Student: The target is a YbgC/FadM family acyl-CoA thioesterase from Helicobacter, possibly just one domain of it: MTNYVFYDDTDCGGIVYHSNYITFCERARSYIFFENGIFPHEISSEESRGFVVRSVDSKFFYPLQFADKYEVKSKVLELKHTSLNVRQEIFKIDSINAKNKIESPILSFCATINLAYIDLKTKKPSKIPEHLREILLKYL

The starting binder is a nanobody, numbered sequentially along its chain: QVQLQESGGGLVQPGGSLRLSCAASGTTLEDHWVGWYRQAPGKERELVASIVGGDLTGYAESVEGRFTISRDNVKNTLYLQMNSLKPEDTAMYYCRDFYTGSWGQGTQVTVSS

Modelled complex:
Amino acid sequence: MTNYVFYDDTDCGGIVYHSNYITFCERARSYIFFENGIFPHEISSEESRGFVVRSVDSKFFYPLQFADKYEVKSKVLELKHTSLNVRQEIFKIDSINAKNKIESPILSFCATINLAYIDLKTKKPSKIPEHLREILLKYL
Amino acid sequence: QVQLQESGGGLVQPGGSLRLSCAASGTTLEDHWVGWYRQAPGKERELVASIVGGDLTGYAESVEGRFTISRDNVKNTLYLQMNSLKPEDTAMYYCRDFYTGSWGQGTQVTVSS
Repeated sequence: MTNYVFYDDTDCGGIVYHSNYITFCERARSYIFFENGIFPHEISSEESRGFVVRSVDSKFFYPLQFADKYEVKSKVLELKHTSLNVRQEIFKIDSINAKNKIESPILSFCATINLAYIDLKTKKPSKIPEHLREILLKYL
Repeated sequence: QVQLQESGGGLVQPGGSLRLSCAASGTTLEDHWVGWYRQAPGKERELVASIVGGDLTGYAESVEGRFTISRDNVKNTLYLQMNSLKPEDTAMYYCRDFYTGSWGQGTQVTVSS
């Protein structure tokens, strides 16, 4: 998943807010399902199920700036019945600002993210549906 | 005028320790994304460690577990504690403030058996 850094992603100095790296990772995870035409959430009048983040172990290396182009690379490390671990890495790959051009990709941020599939009303673990598992297995 | 001044480099034996300091003037480093880079002879500058906010850090794989980046907001100073030093850690070490785009002049670290 690639995108540009927009003005709304940044502080007054044009540097991406550190919390927005997690947002970029979430968008990349959602894009995995959207690209396959899949809604990764189960909703009905009586039950609602979906993925939630349980923990994030993150490392911050290099700031993204306004008009940078970035890529989020996502890899499933472990896929269990009700949870998974995902490694996500954000690279700066280009910039429209000539002063910020680079010759090769720069690792900006990485995280290991634990996700649980839960019943959103009861907060109890729920089995990841097979059609979601099939998509996630492509990212091992 | 923004100035970053590194200090604490020197000659040390393998397995030794050094603490580098980077004193800032003309800007406040608090809440800035800041870091340490190093450049060995004939090589490009490479990131060693970075910090943003109070404790959000990243380390190069080659130094993880041996080096610790920290910041003293009262002294407006960035630190790099370097433990278990190896000959391959020999380089000129620079601090960088990403918010202002500023670099320090550098401090030499030499690890020699």

Tutor: Every structure and outcome here comes from computation, not from experiment.

Student: Where does the variant with Ser50→Phe and Thr57→Glu land relative to the starting nanobody?

Tutor: Far below it in the predictions. Both positions are in CDR2. In the starting design, Ser50 hydrogen-bonds to the backbone of the target's Phe60 and Phe61, and Thr57 bonds backbone to backbone with that same Phe60. The variant has no reliable binding pose. Phenylalanine removes a hydroxyl and adds bulk close to the target's main chain, a plausible cause, but the glutamate could also be responsible.

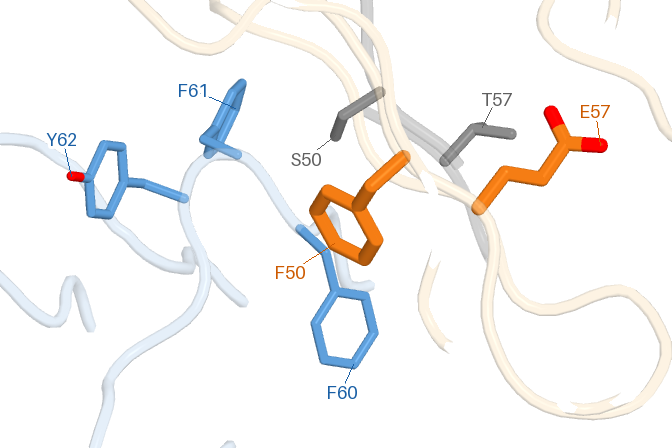
Ser50→Phe and Thr57→Glu near the target's Phe60, Phe61 and Tyr62, with old side chains in gray, new ones in orange and target residues in blue. The close-ups each come from a single predicted structure, whose polar contacts are dashed; the text follows the consensus of the predictions, so the two can differ.

Student: Is the Leu56→Gly variant predicted to bind less well than the current lead?

Tutor: No, about as well. Leu56, in CDR2, rests against the target's His18 and Phe60, whereas glycine only grazes Phe60. The binder's Val52 picks up contact with His18, which may make up for the missing side chain. The starting design remains the lead.

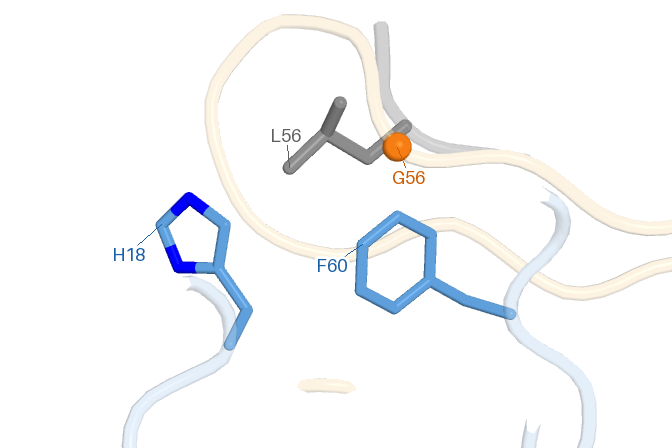
Leu56→Gly beside the target's His18 and Phe60.

Student: Does Trp33→Phe sacrifice predicted binding strength?

Tutor: Yes, a great deal. Trp33, in CDR1, lies against the target's Tyr21, Phe60, Phe61, Tyr62 and Pro63. With phenylalanine, the nanobody cannot be placed with confidence. This largely aromatic patch seems to need the broad face of tryptophan, and a smaller ring probably cannot span it.

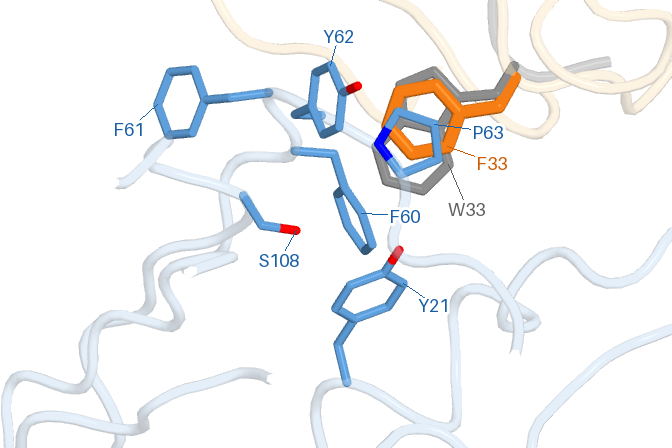
Trp33→Phe among the target's Tyr21, Phe60, Phe61, Tyr62 and Pro63.

Student: Say whether Asp55→Gly raises predicted binding.

Tutor: It doesn't; it lowers it sharply. Asp55, in CDR2, has no lasting contact with the target, yet the glycine variant has no dependable pose. The contacts don't explain this. Glycine might loosen the loop, but that is a guess.

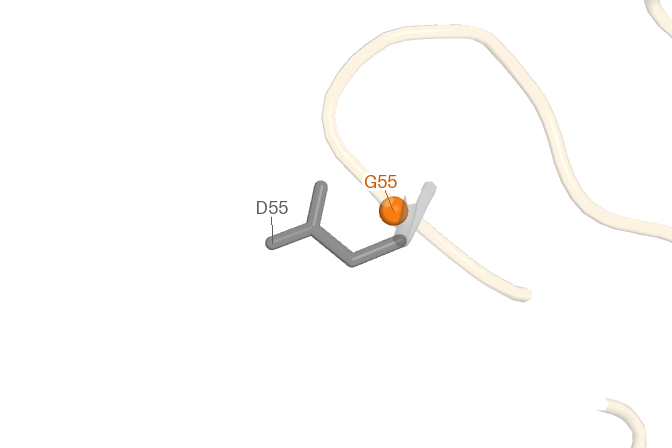
Asp55→Gly, with no target residue near enough to show.

Student: Rate Ser50→Asn together with Gly58→Met as positive, negative or null for predicted affinity.

Tutor: Strongly negative, most likely. Ser50 bonds to the target's main chain, and Gly58, also in CDR2, makes a backbone-to-backbone hydrogen bond with the target's Phe60. Once both change, the model settles on no clear arrangement. Each substitution adds volume where the chains come close, so either could be crowding the interface.

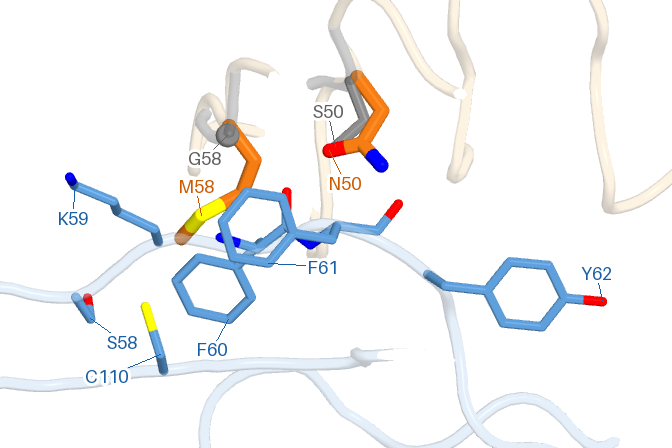
Ser50→Asn and Gly58→Met laid onto the earlier design's pose, near the target's Ser58, Lys59, Phe60, Phe61 and Tyr62.

Student: Where does the Tyr59→Pro variant land against the current lead?

Tutor: It is predicted to fall far below it. The binder's Tyr59, in CDR2, only brushes the target's Phe61, but with proline the pose becomes uncertain. Proline lacks a backbone NH and restricts the chain's shape, so it may distort the adjoining stretch, where Thr57 and Gly58 pair with the target.

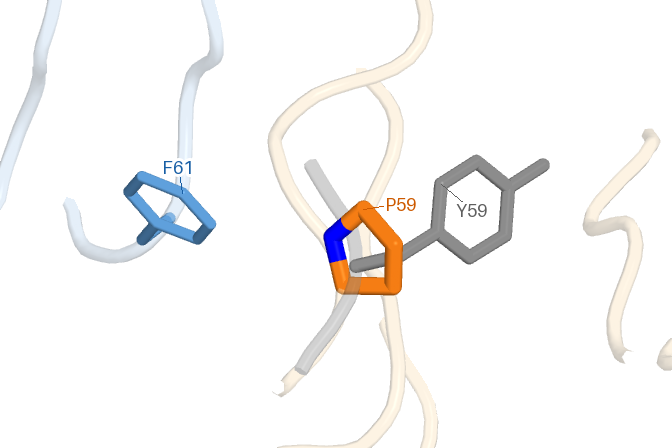
Tyr59→Pro laid onto the earlier design's pose, beside the target's Phe61.

Student: Does the Arg96→Tyr variant bind less well in the model?

Tutor: No, roughly as well. Arg96, in CDR3, makes only glancing contact with the target's Tyr62, and tyrosine makes no consistent contact at all. The positive charge appears to contribute little, and the new ring finds no partner. The lead keeps its arginine.

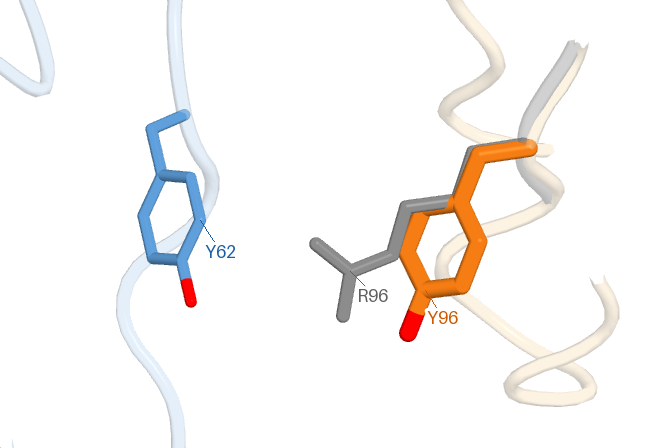
Arg96→Tyr near the target's Tyr62.

Student: Does combining Ser50→Trp with Tyr99→Leu sacrifice binding strength?

Tutor: Yes, the predicted loss is large. The lead has Ser50 bonded to the target's backbone and Tyr99, in CDR3, against the target's Gly13 and Ile15. The variant yields no trustworthy complex. Phenylalanine, asparagine and tryptophan at position 50 all appear in variants that fare badly, which suggests that space is tight there. Each comes with another substitution, though, so none can be blamed alone.

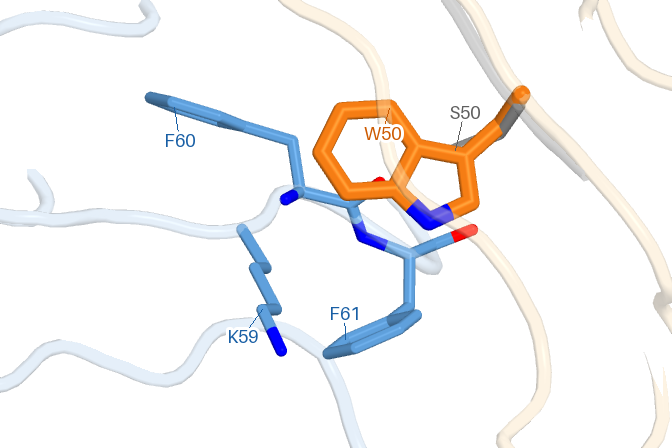
Ser50→Trp laid onto the earlier design's pose, near the target's Lys59, Phe60 and Phe61.

Student: Say whether Thr57→Ile by itself raises predicted binding.

Tutor: It doesn't; binding drops steeply. Thr57 holds the target's Phe60 through its backbone, which isoleucine could do in principle, yet no convincing pose emerges. The contacts leave this unexplained. Both side chains branch at the same carbon, so perhaps threonine's hydroxyl or smaller size helps keep CDR2 in shape.

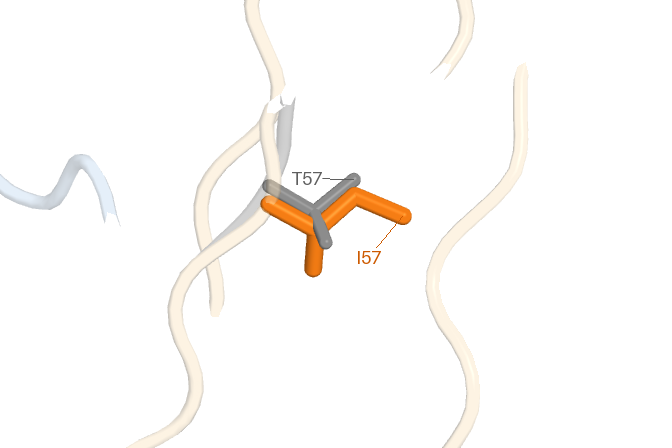
Thr57→Ile, with no target residue within drawing distance.

Student: How would you rate Leu56→Tyr plus Thr57→Met for predicted affinity?

Tutor: Very negative, most likely. Leu56 touches the target's His18 and Phe60, next to the backbone bond made by Thr57, and the variant has no well-defined placement. Losing threonine could be enough, given the isoleucine result. Tyrosine may also be too large for position 56, but this pair cannot tell us.

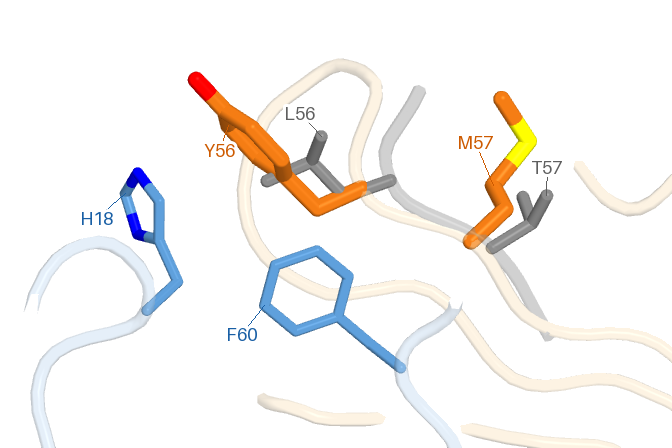
Leu56→Tyr and Thr57→Met near the target's His18 and Phe60.

Student: Where does the variant with Phe98→Trp and Gly101→Asp land?

Tutor: Above the current lead in the predictions, so both CDR3 substitutions are carried forward. Tryptophan sits against the target's Tyr62 and Pro63, as phenylalanine does, and position 101 has no regular target contact either way. The binder's Tyr99 also gains contact with the target's Asp11. A larger ring may cover the tyrosine and proline better, but the aspartate could be influencing the loop, so the credit belongs to the pair.

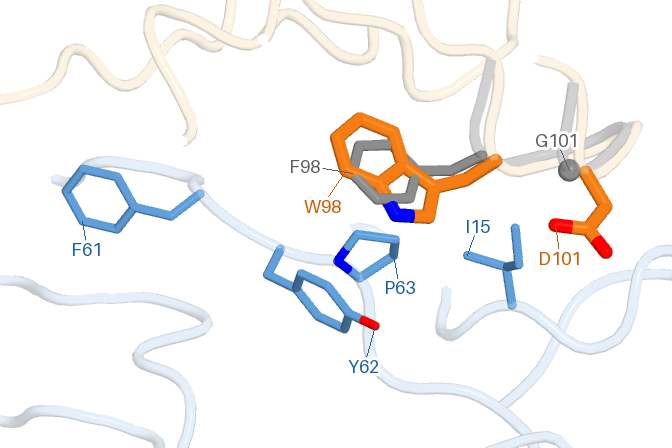
Phe98→Trp and Gly101→Asp, with the target's Ile15, Phe61, Tyr62 and Pro63.

Student: Is the Gly58→Thr variant expected to bind less well than this new lead?

Tutor: Yes, much less well. Gly58 pairs with the backbone of the target's Phe60, and with threonine the complex is no longer confidently modelled. This time the position changes alone. Together with the earlier methionine variant, it suggests that the close approach of the backbones leaves little room for a side chain.

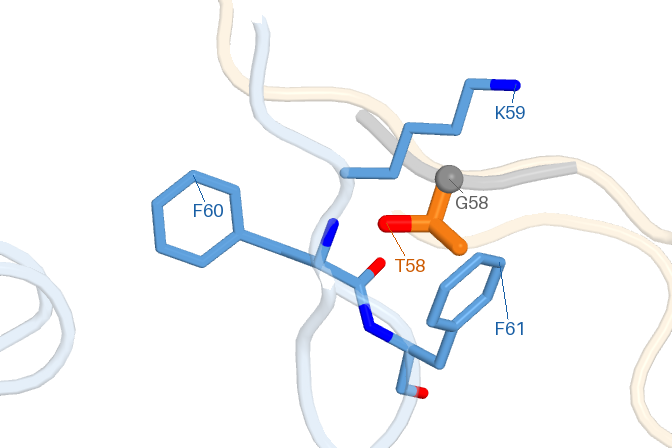
Gly58→Thr laid onto the earlier design's pose, beside the target's Lys59, Phe60 and Phe61.

Student: Does Tyr99→His sacrifice binding strength?

Tutor: No, predicted strength improves, and His99 joins the lead. Tyr99 hydrogen-bonds to the target's Asp11 and presses against both that residue and the target's Ile15. Histidine touches them only lightly, so the contacts don't account for the gain. A smaller polar ring may sit more comfortably beside the acidic side chain, though that is only an inference.

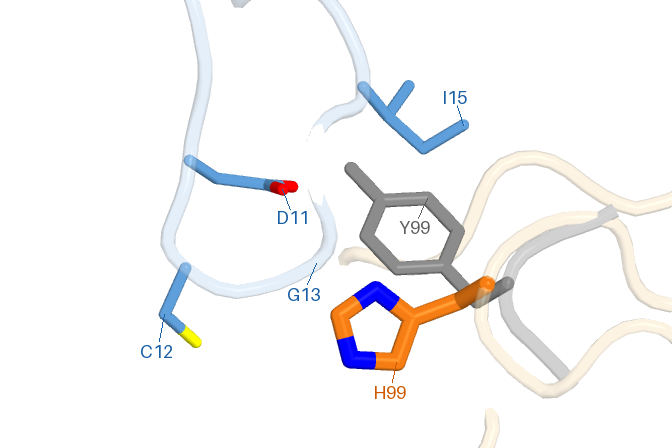
Tyr99→His near the target's Asp11, Cys12, Gly13 and Ile15.

Student: Say whether Leu56→Ile with His99→Gln raises predicted binding.

Tutor: It doesn't; it lowers it greatly. In the lead, Leu56 meets the target's His18 and Phe60, and His99 skims the target's Asp11 and Ile15. The variant has no credible pose. Isoleucine branches nearer the backbone and might disturb CDR2, while glutamine stays polar but gives up the ring. These possibilities can't be separated here.

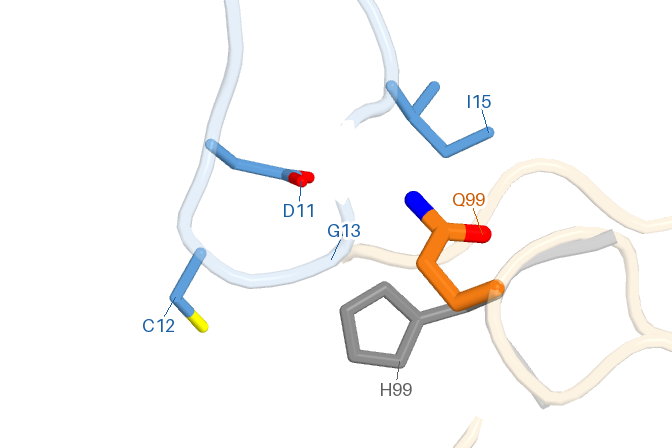
His99→Gln laid onto the earlier design's pose, near the target's Asp11, Cys12, Gly13 and Ile15.

Student: Rate Asp31→Gly as positive, negative or null for predicted affinity.

Tutor: Null, most likely. This CDR1 position makes no persistent contact with the target as either aspartate or glycine, so removing the charge apparently costs little. The lead retains Asp31.

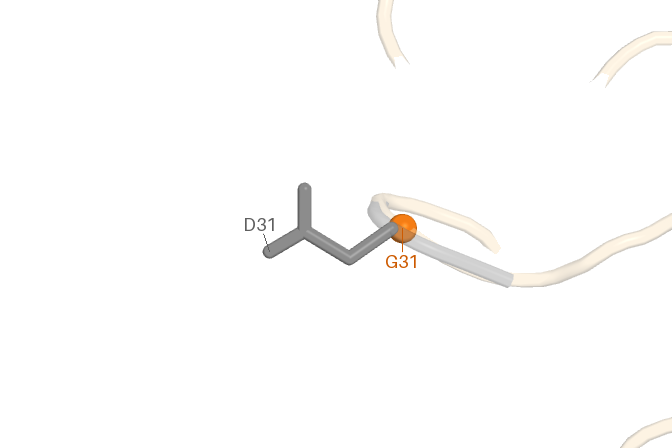
Asp31→Gly, with no target residue close enough to appear.

Student: Where does Asp55→Gly land when it is made on the current lead?

Tutor: Above it, by prediction, and Gly55 is carried forward. Position 55 still has no stable target contact, before or after. Elsewhere, the binder's Trp98 settles against the target's Tyr62, a contact also seen when that tryptophan first appears. The same substitution is very damaging in the starting design, which differs only in CDR3. Perhaps the revised CDR3 anchors the nanobody well enough for a more flexible CDR2 to help. The contacts don't establish that, but the result shows that a predicted effect can depend on the rest of the sequence.

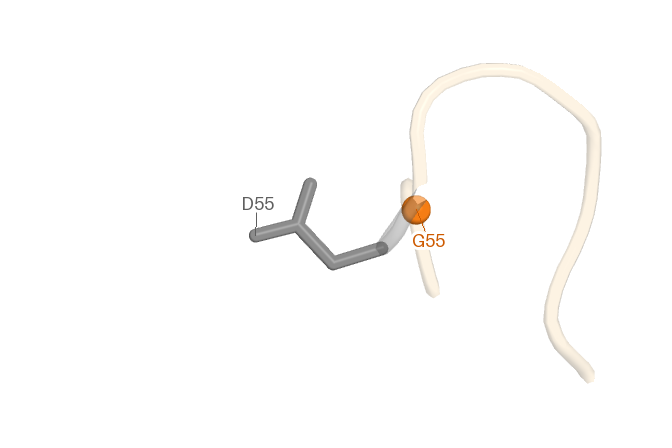
Asp55→Gly in the current lead, with no target residue near enough to draw.

Student: Is the Val34→Leu variant predicted to bind less well?

Tutor: No, about equally well. Although this CDR1 position adjoins the binder's Trp33, neither valine nor leucine keeps contact with the target. The slightly larger hydrophobic side chain seems to be accommodated without benefit, and Val34 stays.

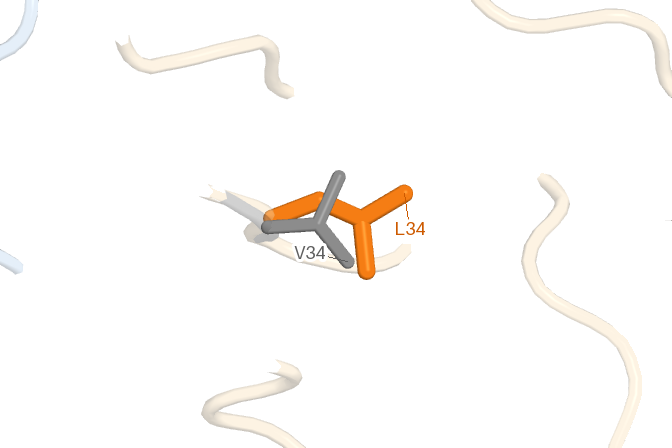
Val34→Leu, with no target residue in range to be shown.

Student: Which design is best overall?

Tutor: The one carrying Asp55→Gly, Phe98→Trp, Tyr99→His and Gly101→Asp. It is predicted to bind far better than the starting nanobody, and its interface is modelled with confidence.

Its sequence is: QVQLQESGGGLVQPGGSLRLSCAASGTTLEDHWVGWYRQAPGKERELVASIVGGGLTGYAESVEGRFTISRDNVKNTLYLQMNSLKPEDTAMYYCRDWHTDSWGQGTQVTVSS

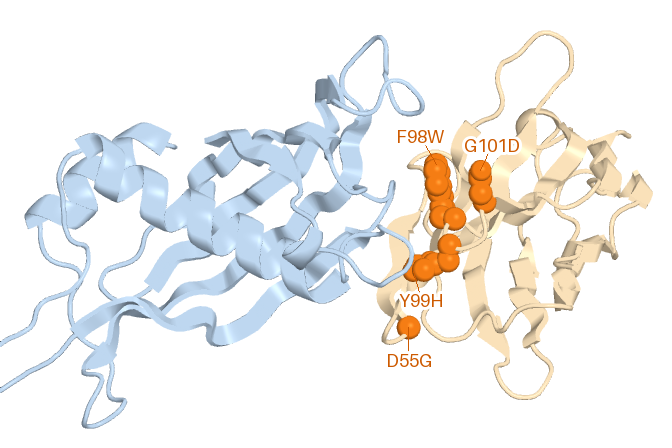
The whole final complex, with the target in pale blue, the binder in pale orange and the side chains that differ from the start as orange spheres.

Student: What does this target want from a binder?

Tutor: The predictions favor a binder that pairs with the backbone of the target's Phe60 and covers the aromatic surface around it. In the final design, Ser50, Thr57 and Gly58 supply those hydrogen bonds. Threonine at 57 and glycine at 58 each have support from a single substitution, while the case for a small hydroxyl at 50 rests on combined ones.

Around that pairing, the models favor tryptophan at binder position 33, across the target's Tyr21 and its Phe60 to Pro63 stretch, and a large aromatic at 98 against the target's Tyr62 and Pro63. They prefer histidine to tyrosine at 99, and in the final model it hydrogen-bonds to the target's Asp11 and rests on its Ile15. The binder's Val52 and Leu56 add hydrophobic contact with the target's Phe60, although Leu56 can shrink to glycine at little predicted cost. From the framework, Leu47 meets the target's Phe61 and Glu64 forms a salt bridge with its Lys59, but neither is varied here.

The predictions argue against a smaller ring at binder position 33, added bulk at 50 or 58, replacing Thr57, and proline at 59. Positions 31, 34 and 96 tolerate the substitutions tried, and glycine at 55 is favored only alongside the revised CDR3.